# Mutational analysis of a minibinder against a Moraxellaceae ubiquinone-binding protein

The binder covered a largely hydrophobic surface of the ubiquinone-binding protein from a Moraxellaceae bacterium. This surface comprised a helix rich in phenylalanine and alanine, together with neighbouring strands and loops.

Target sequence: MSQAITRTVLVPYSAQEMYDLVCDVARYREFLPGCISSEVVASGETELIGRMTITRMGVTQHMVSRNRMQAPSRIDIEYVEGPFEHLVAHWLFEPLQEKACKVTFSMEFSVQQRFLQFAVNAAVQQGANETVDAFHKRAGQIYGKR

Starting binder sequence: EKKFNLSREEALKLLESIKELFEEKYDEEKEDFLSDGKTEEEFEEYWSRIKDGTIKEFKDEYLNN

The two are predicted to dock like this:
Amino acid sequence: MSQAITRTVLVPYSAQEMYDLVCDVARYREFLPGCISSEVVASGETELIGRMTITRMGVTQHMVSRNRMQAPSRIDIEYVEGPFEHLVAHWLFEPLQEKACKVTFSMEFSVQQRFLQFAVNAAVQQGANETVDAFHKRAGQIYGKR
Amino acid sequence: EKKFNLSREEALKLLESIKELFEEKYDEEKEDFLSDGKTEEEFEEYWSRIKDGTIKEFKDEYLNN
Repeated sequence: MSQAITRTVLVPYSAQEMYDLVCDVARYREFLPGCISSEVVASGETELIGRMTITRMGVTQHMVSRNRMQAPSRIDIEYVEGPFEHLVAHWLFEPLQEKACKVTFSMEFSVQQRFLQFAVNAAVQQGANETVDAFHKRAGQIYGKR
Repeated sequence: EKKFNLSREEALKLLESIKELFEEKYDEEKEDFLSDGKTEEEFEEYWSRIKDGTIKEFKDEYLNN
């Protein structure tokens, strides 16, 4: 059975600004916690293949994702290589004002090693919270505090 | 294959982290469990089962050879 988590935050940055940060996979290693490397393997107008190496809890994992982009409101991510049986993520950027939006990040996941389900649930929840916080902080670094 | 590939050193570190996680999450998980109208006795049985099961299966998969 797959599990799901969702995190929503209101940020003083436009939907386009936040969307652009999430699309820039090559720069994830500069600010995402645990991200040792990140690169764009292939990219098109509405799709991107990313490769990342993530260290968490002392364990290093290699992951490949397919990101489907609908500018500036939505990014859907399917992890096609990695230790998860199923792992997808969704970003939604809903405008509130010219320089503000609601950012929703959600993940759906399952693992084949069922005995790890509780530990993975907790790790994914913490990882999602850290990811959203990191992008919010990054927006301040790139666009200036607001 | 869809599994976590771990060296023995990584497995030992992760096992300790899993044990710590169960201790750290006890209060929050108990509160959530009881909010569904279930009893403390039911929670303690549930919690012991998943904790002991996770640790045993982890050792069997990564540490017992």

The 65-residue binder used an N-terminal loop and two helices. Both the complex structures and the binding effects inferred from them were computed, not measured. Each step mutated the incumbent, the best binder so far, and mutations were carried forward only when the variant replaced it.

Step 1. The mutations were lysine 2 to leucine, phenylalanine 4 to serine and leucine 14 to serine. Binder Lys2 and Phe4 had shared target Phe84, while Leu14 had met target Met57 and Val59. The variant greatly underperformed in silico and could not be placed reliably. The serines probably removed important hydrophobic packing.

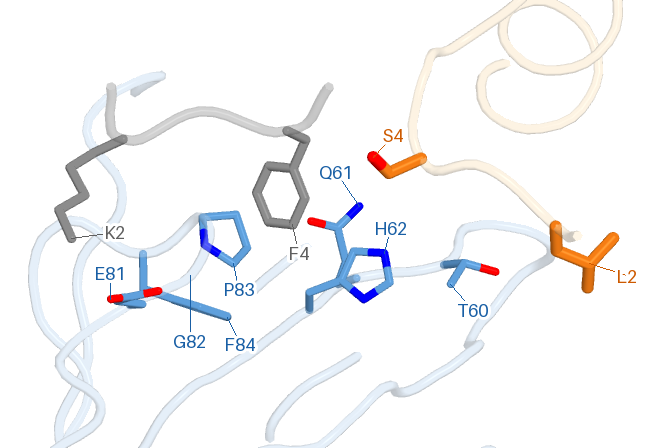
Lysine 2 to leucine and phenylalanine 4 to serine (old side chains gray, new orange), with target Gln61, Pro83 and Phe84 (blue). The close-ups each come from a single predicted structure, whose polar contacts are dashed; the description keeps to bonds found in a majority of the models.

Step 2. Phenylalanine 22 to glycine and lysine 25 to methionine altered contacts with target Phe118, and glutamate 61 to histidine one with target Phe115. Predicted binding was far weaker, with an uncertain pose. Glycine may have both uncovered Phe118 and loosened the binder's first helix.

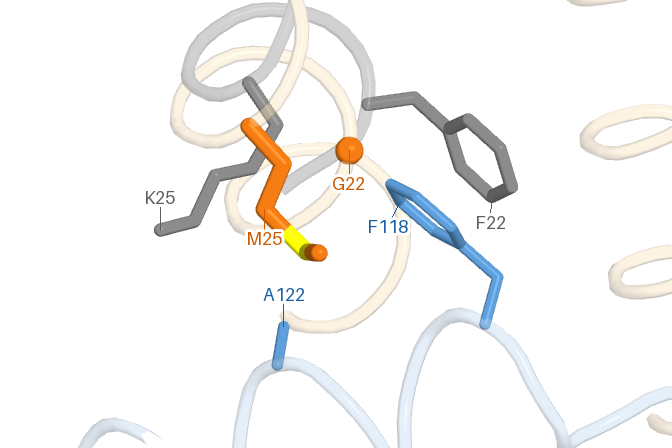
Lysine 25 to methionine and phenylalanine 22 to glycine, overlaid near target Phe118 and Ala122.

Step 3. Leucine 6 to arginine, isoleucine 18 to asparagine and phenylalanine 22 to arginine replaced residues touching target Val59, Ala119 and Phe118, respectively. This was a far poorer predicted binder, lacking a dependable placement. Polar side chains presumably suited these nonpolar partners badly.

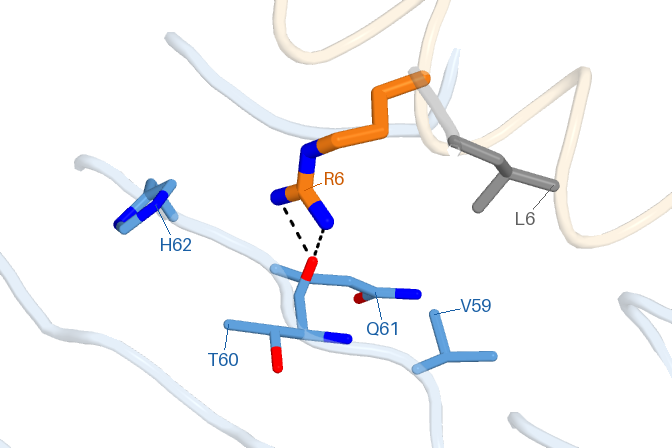
Leucine 6 to arginine, with target Val59, Thr60 and Gln61.

Step 4. Lysine 2 to methionine and lysine 3 to glutamate, beside target Glu85 and Gln113, accompanied threonine 54 to serine, where the threonine had hydrogen-bonded to the target Phe115 backbone. The set was predicted to weaken binding greatly, and no trustworthy complex emerged. Losing positive charge near Glu85 may have contributed.

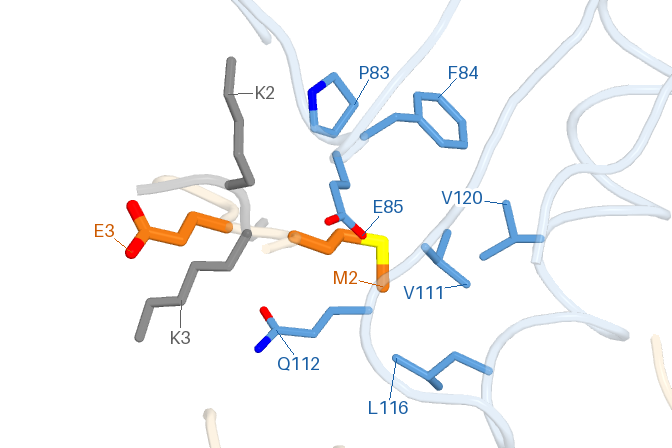
Lysine 2 to methionine and lysine 3 to glutamate, with target Phe84, Glu85 and Gln112.

Step 5. A single mutation, phenylalanine 58 to glutamate, replaced a second-helix ring resting against target Phe115 and Leu116. It underperformed severely in silico, leaving the binding mode undefined. A carboxylate is costly to bury and probably could not substitute for aromatic packing.

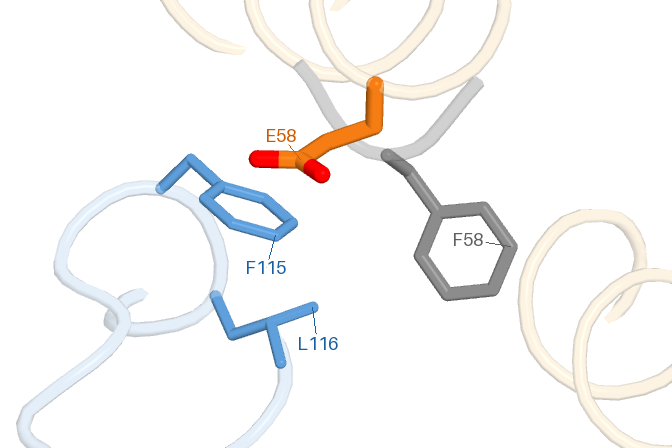
Phenylalanine 58 to glutamate, overlaid near target Phe115 and Leu116.

Step 6. The mutations were lysine 2 to glutamate, phenylalanine 4 to tyrosine and glutamate 29 to aspartate, whose original partners included target Glu85, Val120 and Phe118, respectively. Predicted binding fell sharply, and the pose was unresolved. Repulsion from Glu85 or burial of the tyrosine hydroxyl could have been responsible.

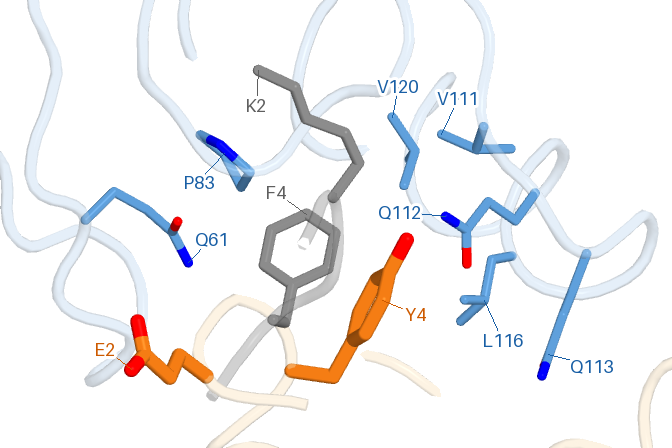
Phenylalanine 4 to tyrosine and lysine 2 to glutamate, with target Pro83, Leu116 and Val120.

Step 7. Leucine 21 to glutamate changed a contact with target Phe118, Ala119 and Ala122, while glutamate 57 to lysine and glutamate 61 to leucine changed neighbours of target Phe115. The result was a far poorer predicted binder with no reliable orientation. Placing a charge against the target's alanines was a plausible cause.

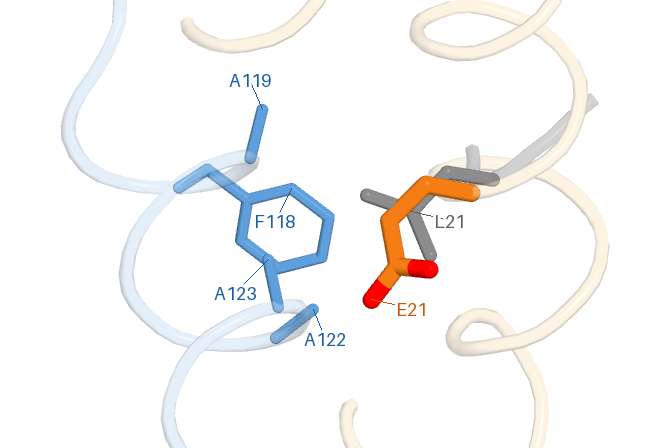
Leucine 21 to glutamate, overlaid near target Phe118, Ala119 and Ala122.

Step 8. Glutamate 10 to lysine, at a site grazing target Gly58 through Thr60, joined glutamate 57 to alanine and glutamate 61 to proline, both beside target Phe115. The variant greatly underperformed in silico, and its contacts were uncertain. Proline may have distorted the binder's second helix.

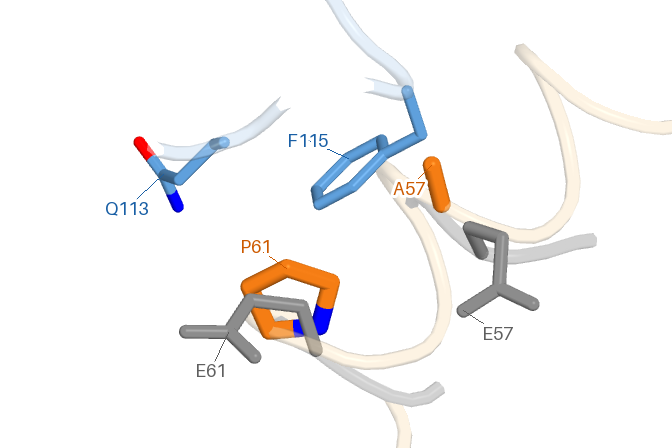
Glutamate 61 to proline and glutamate 57 to alanine, overlaid near target Gln113 and Phe115.

Step 9. The mutations were phenylalanine 4 to serine, leucine 14 to isoleucine and tyrosine 62 to glutamate. Binder Phe4 had nestled among target Gln61, Pro83, Phe84, Leu116 and Val120, Leu14 had met target Met57, and Tyr62 had hydrogen-bonded to target Gln113. Predicted binding was much weaker, without a credible pose. As in step 1, serine likely left the Phe4 site unfilled.

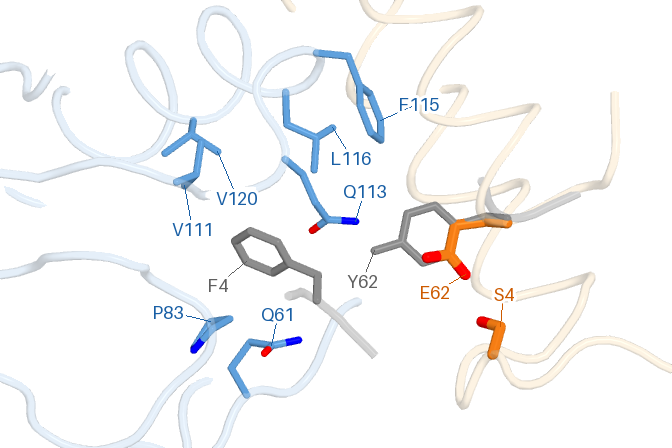
Phenylalanine 4 to serine and tyrosine 62 to glutamate, overlaid near target Pro83, Gln113 and Leu116.

Step 10. Leucine 6 to phenylalanine, phenylalanine 22 to leucine and tyrosine 62 to asparagine altered contacts with target Val59, Phe118 and Gln113, respectively. This gave a far poorer predicted binder of doubtful placement. The first two mutations preserved hydrophobicity, suggesting that shape, or the tyrosine's reach, mattered.

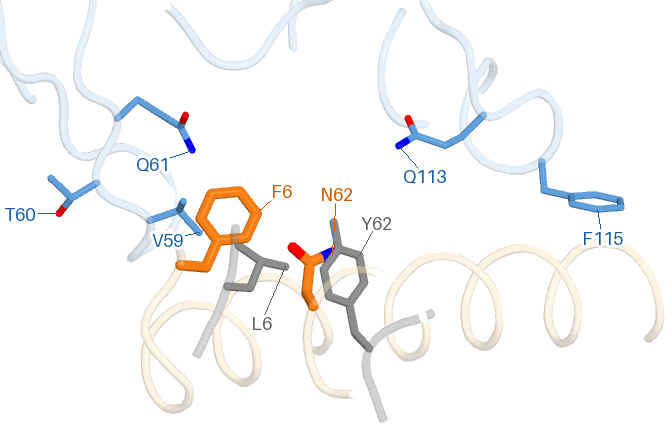
Leucine 6 to phenylalanine and tyrosine 62 to asparagine, with target Val59 and Gln113.

Step 11. Glutamate 24 to arginine changed a first-helix residue that had no persistent target contact. It was predicted to strengthen binding, and the variant became the incumbent. Arg24 just reached target Gln126. So marginal a contact explained little, although the charge reversal may have helped.

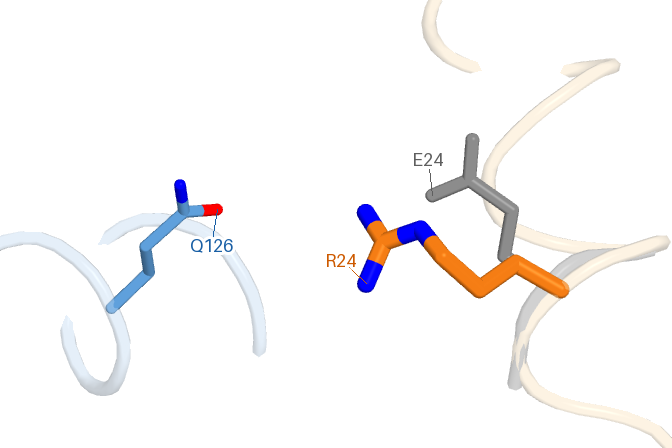
Glutamate 24 to arginine, with target Gln126.

Step 12. The mutations were leucine 21 to isoleucine, isoleucine 50 to leucine and glutamate 57 to aspartate. Binder Leu21 had covered target Phe118, Ala119 and Ala122, Ile50 had only brushed Phe118, and Glu57 had met target Phe115. The variant outperformed the incumbent in silico and replaced it. Leu50 now packed against Phe118, Ile21 lost Ala122, and Asp57 retained Phe115. Elsewhere, binder Lys13 gained target Gly58, and binder Phe58 lost target Leu116. A closer fit around Phe118 may have helped, though no mutation was isolated.

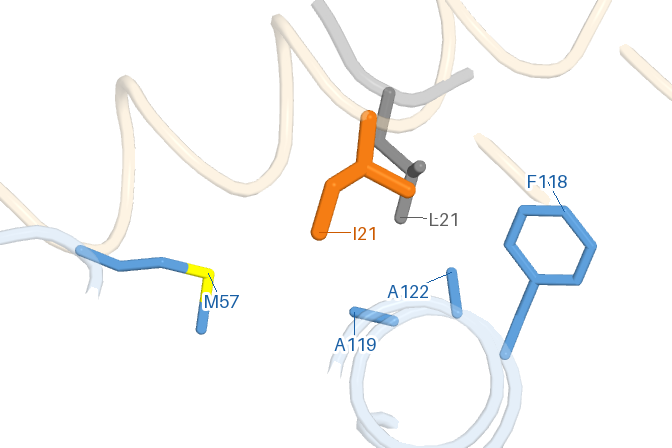
Leucine 21 to isoleucine, with target Phe118, Ala119 and Ala122.

Step 13. Lysine 2 to leucine, serine 17 to leucine and glutamate 29 to glutamine replaced residues whose partners included target Glu85, Met57 and Phe118, respectively. They were predicted to weaken binding greatly, and no clear pose resulted. Loss of the lysine's charge or crowding at Met57 was a possible explanation.

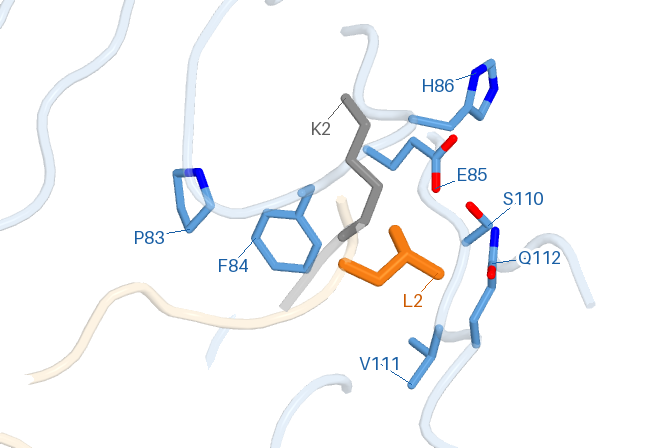
Lysine 2 to leucine, with target Phe84, Glu85 and Gln112.

Step 14. Leucine 6 to tryptophan and aspartate 57 to leucine, beside target Val59 and Phe115, accompanied arginine 24 to histidine. The arginine had by then formed a hydrogen bond to target Gln126. The variant underperformed heavily in silico, with unreliable geometry. Tryptophan may have been too bulky, or histidine too short.

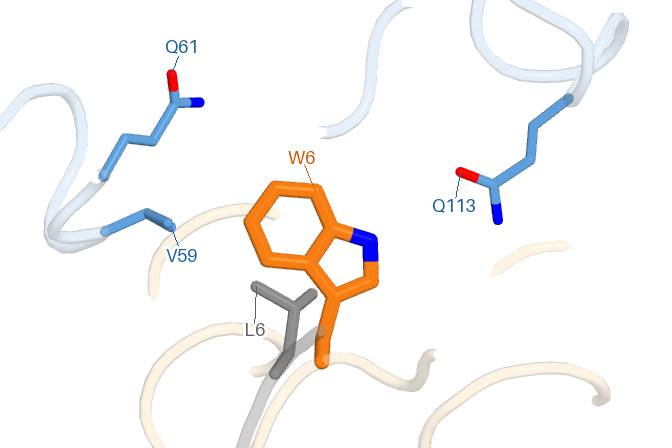
Leucine 6 to tryptophan, overlaid near target Val59 and Gln61.

Step 15. Leucine 6 to alanine changed a contact with target Val59, and lysine 25 to glycine and leucine 50 to arginine changed contacts with target Phe118. This was a far poorer predicted binder. It adopted a different pose, with Ala6 against target Val80 and neither Gly25 nor Arg50 steadily engaged. Disrupted packing around Phe118 probably contributed to the shift.

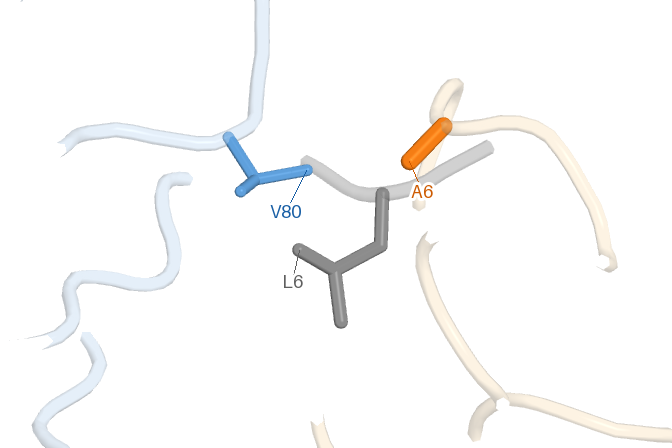
Leucine 6 to alanine, with target Val80 and the earlier binder superimposed.

Step 16. Lysine 3 to leucine, arginine 24 to serine and phenylalanine 58 to isoleucine altered contacts with target Gln113, Gln126 and Phe115, respectively. Predicted binding dropped steeply, and the pose was indeterminate. Removing the Phe58 ring may have mattered, consistent with step 5.

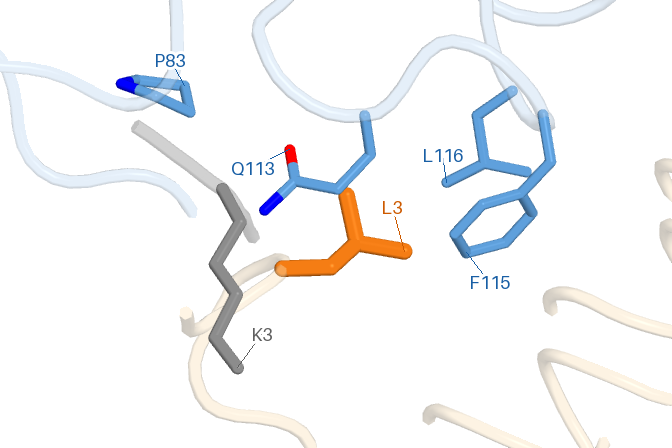
Lysine 3 to leucine, with target Pro83 and Gln113.

Step 17. The mutations were glutamate 1 to asparagine, leucine 14 to phenylalanine and aspartate 32 to lysine. Binder Glu1 had grazed target Gln112, Leu14 had met target Met57 and Val59, and Asp32 had no lasting contact. The variant outperformed the incumbent in silico and succeeded it. Phe14 kept both partners and added target Leu116, Asn1 skimmed target Gly82 and Gln112, and Lys32 stayed unengaged. Binder Lys2 exchanged Gln112 for a hydrogen bond to the target Val80 backbone, binder Ser17 bonded to the Met57 backbone, and binder Glu10 settled against Val59. The larger ring plausibly filled space between Met57 and Leu116, although the charge changes may also have contributed.

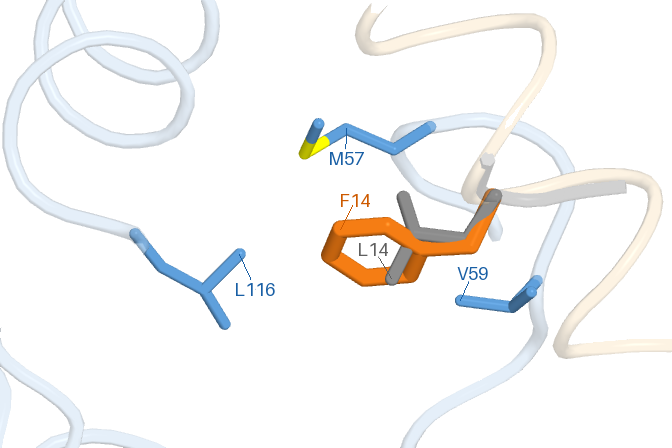
Leucine 14 to phenylalanine, with target Met57, Val59 and Leu116.

The best design combined the mutations of steps 11, 12 and 17. It was a far better predicted binder than the starting design, with a confidently modelled interface.

Final binder sequence: NKKFNLSREEALKFLESIKEIFERKYDEEKEKFLSDGKTEEEFEEYWSRLKDGTIKDFKDEYLNN

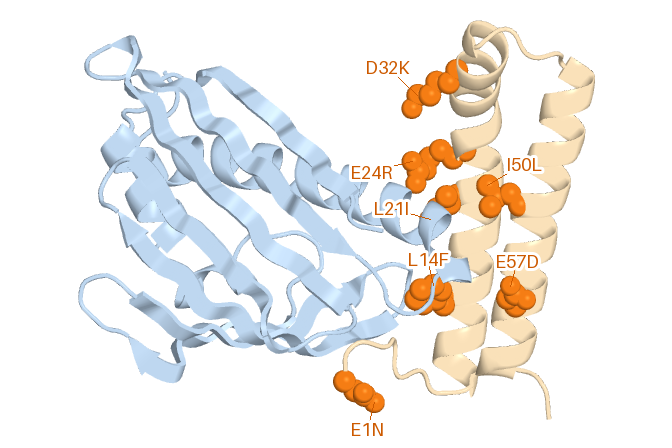
The final complex, with the target pale blue, the binder pale orange and the mutated side chains as orange spheres.

Overall, the predictions favored close packing around target Phe118, through binder Phe22, Lys25, Glu29, Trp47 and Leu50, and around target Phe115, through binder Asp57, Phe58 and Glu61. They also favored phenylalanines at binder positions 4 and 14, both reaching target Leu116, and medium aliphatic residues at 6 and 21, against target Val59 and Ala119. Polar binder residues Lys2, Ser17, Thr54 and Tyr62 supplied hydrogen bonds, and arginine was preferred to glutamate at 24. The clearest change to avoid was glutamate at 58. Less certainly, because these mutations came in groups, the predictions disfavored replacing Lys2 or Phe4, resizing Leu6, adding charge at hydrophobic contacts, and placing glycine or proline in the helices.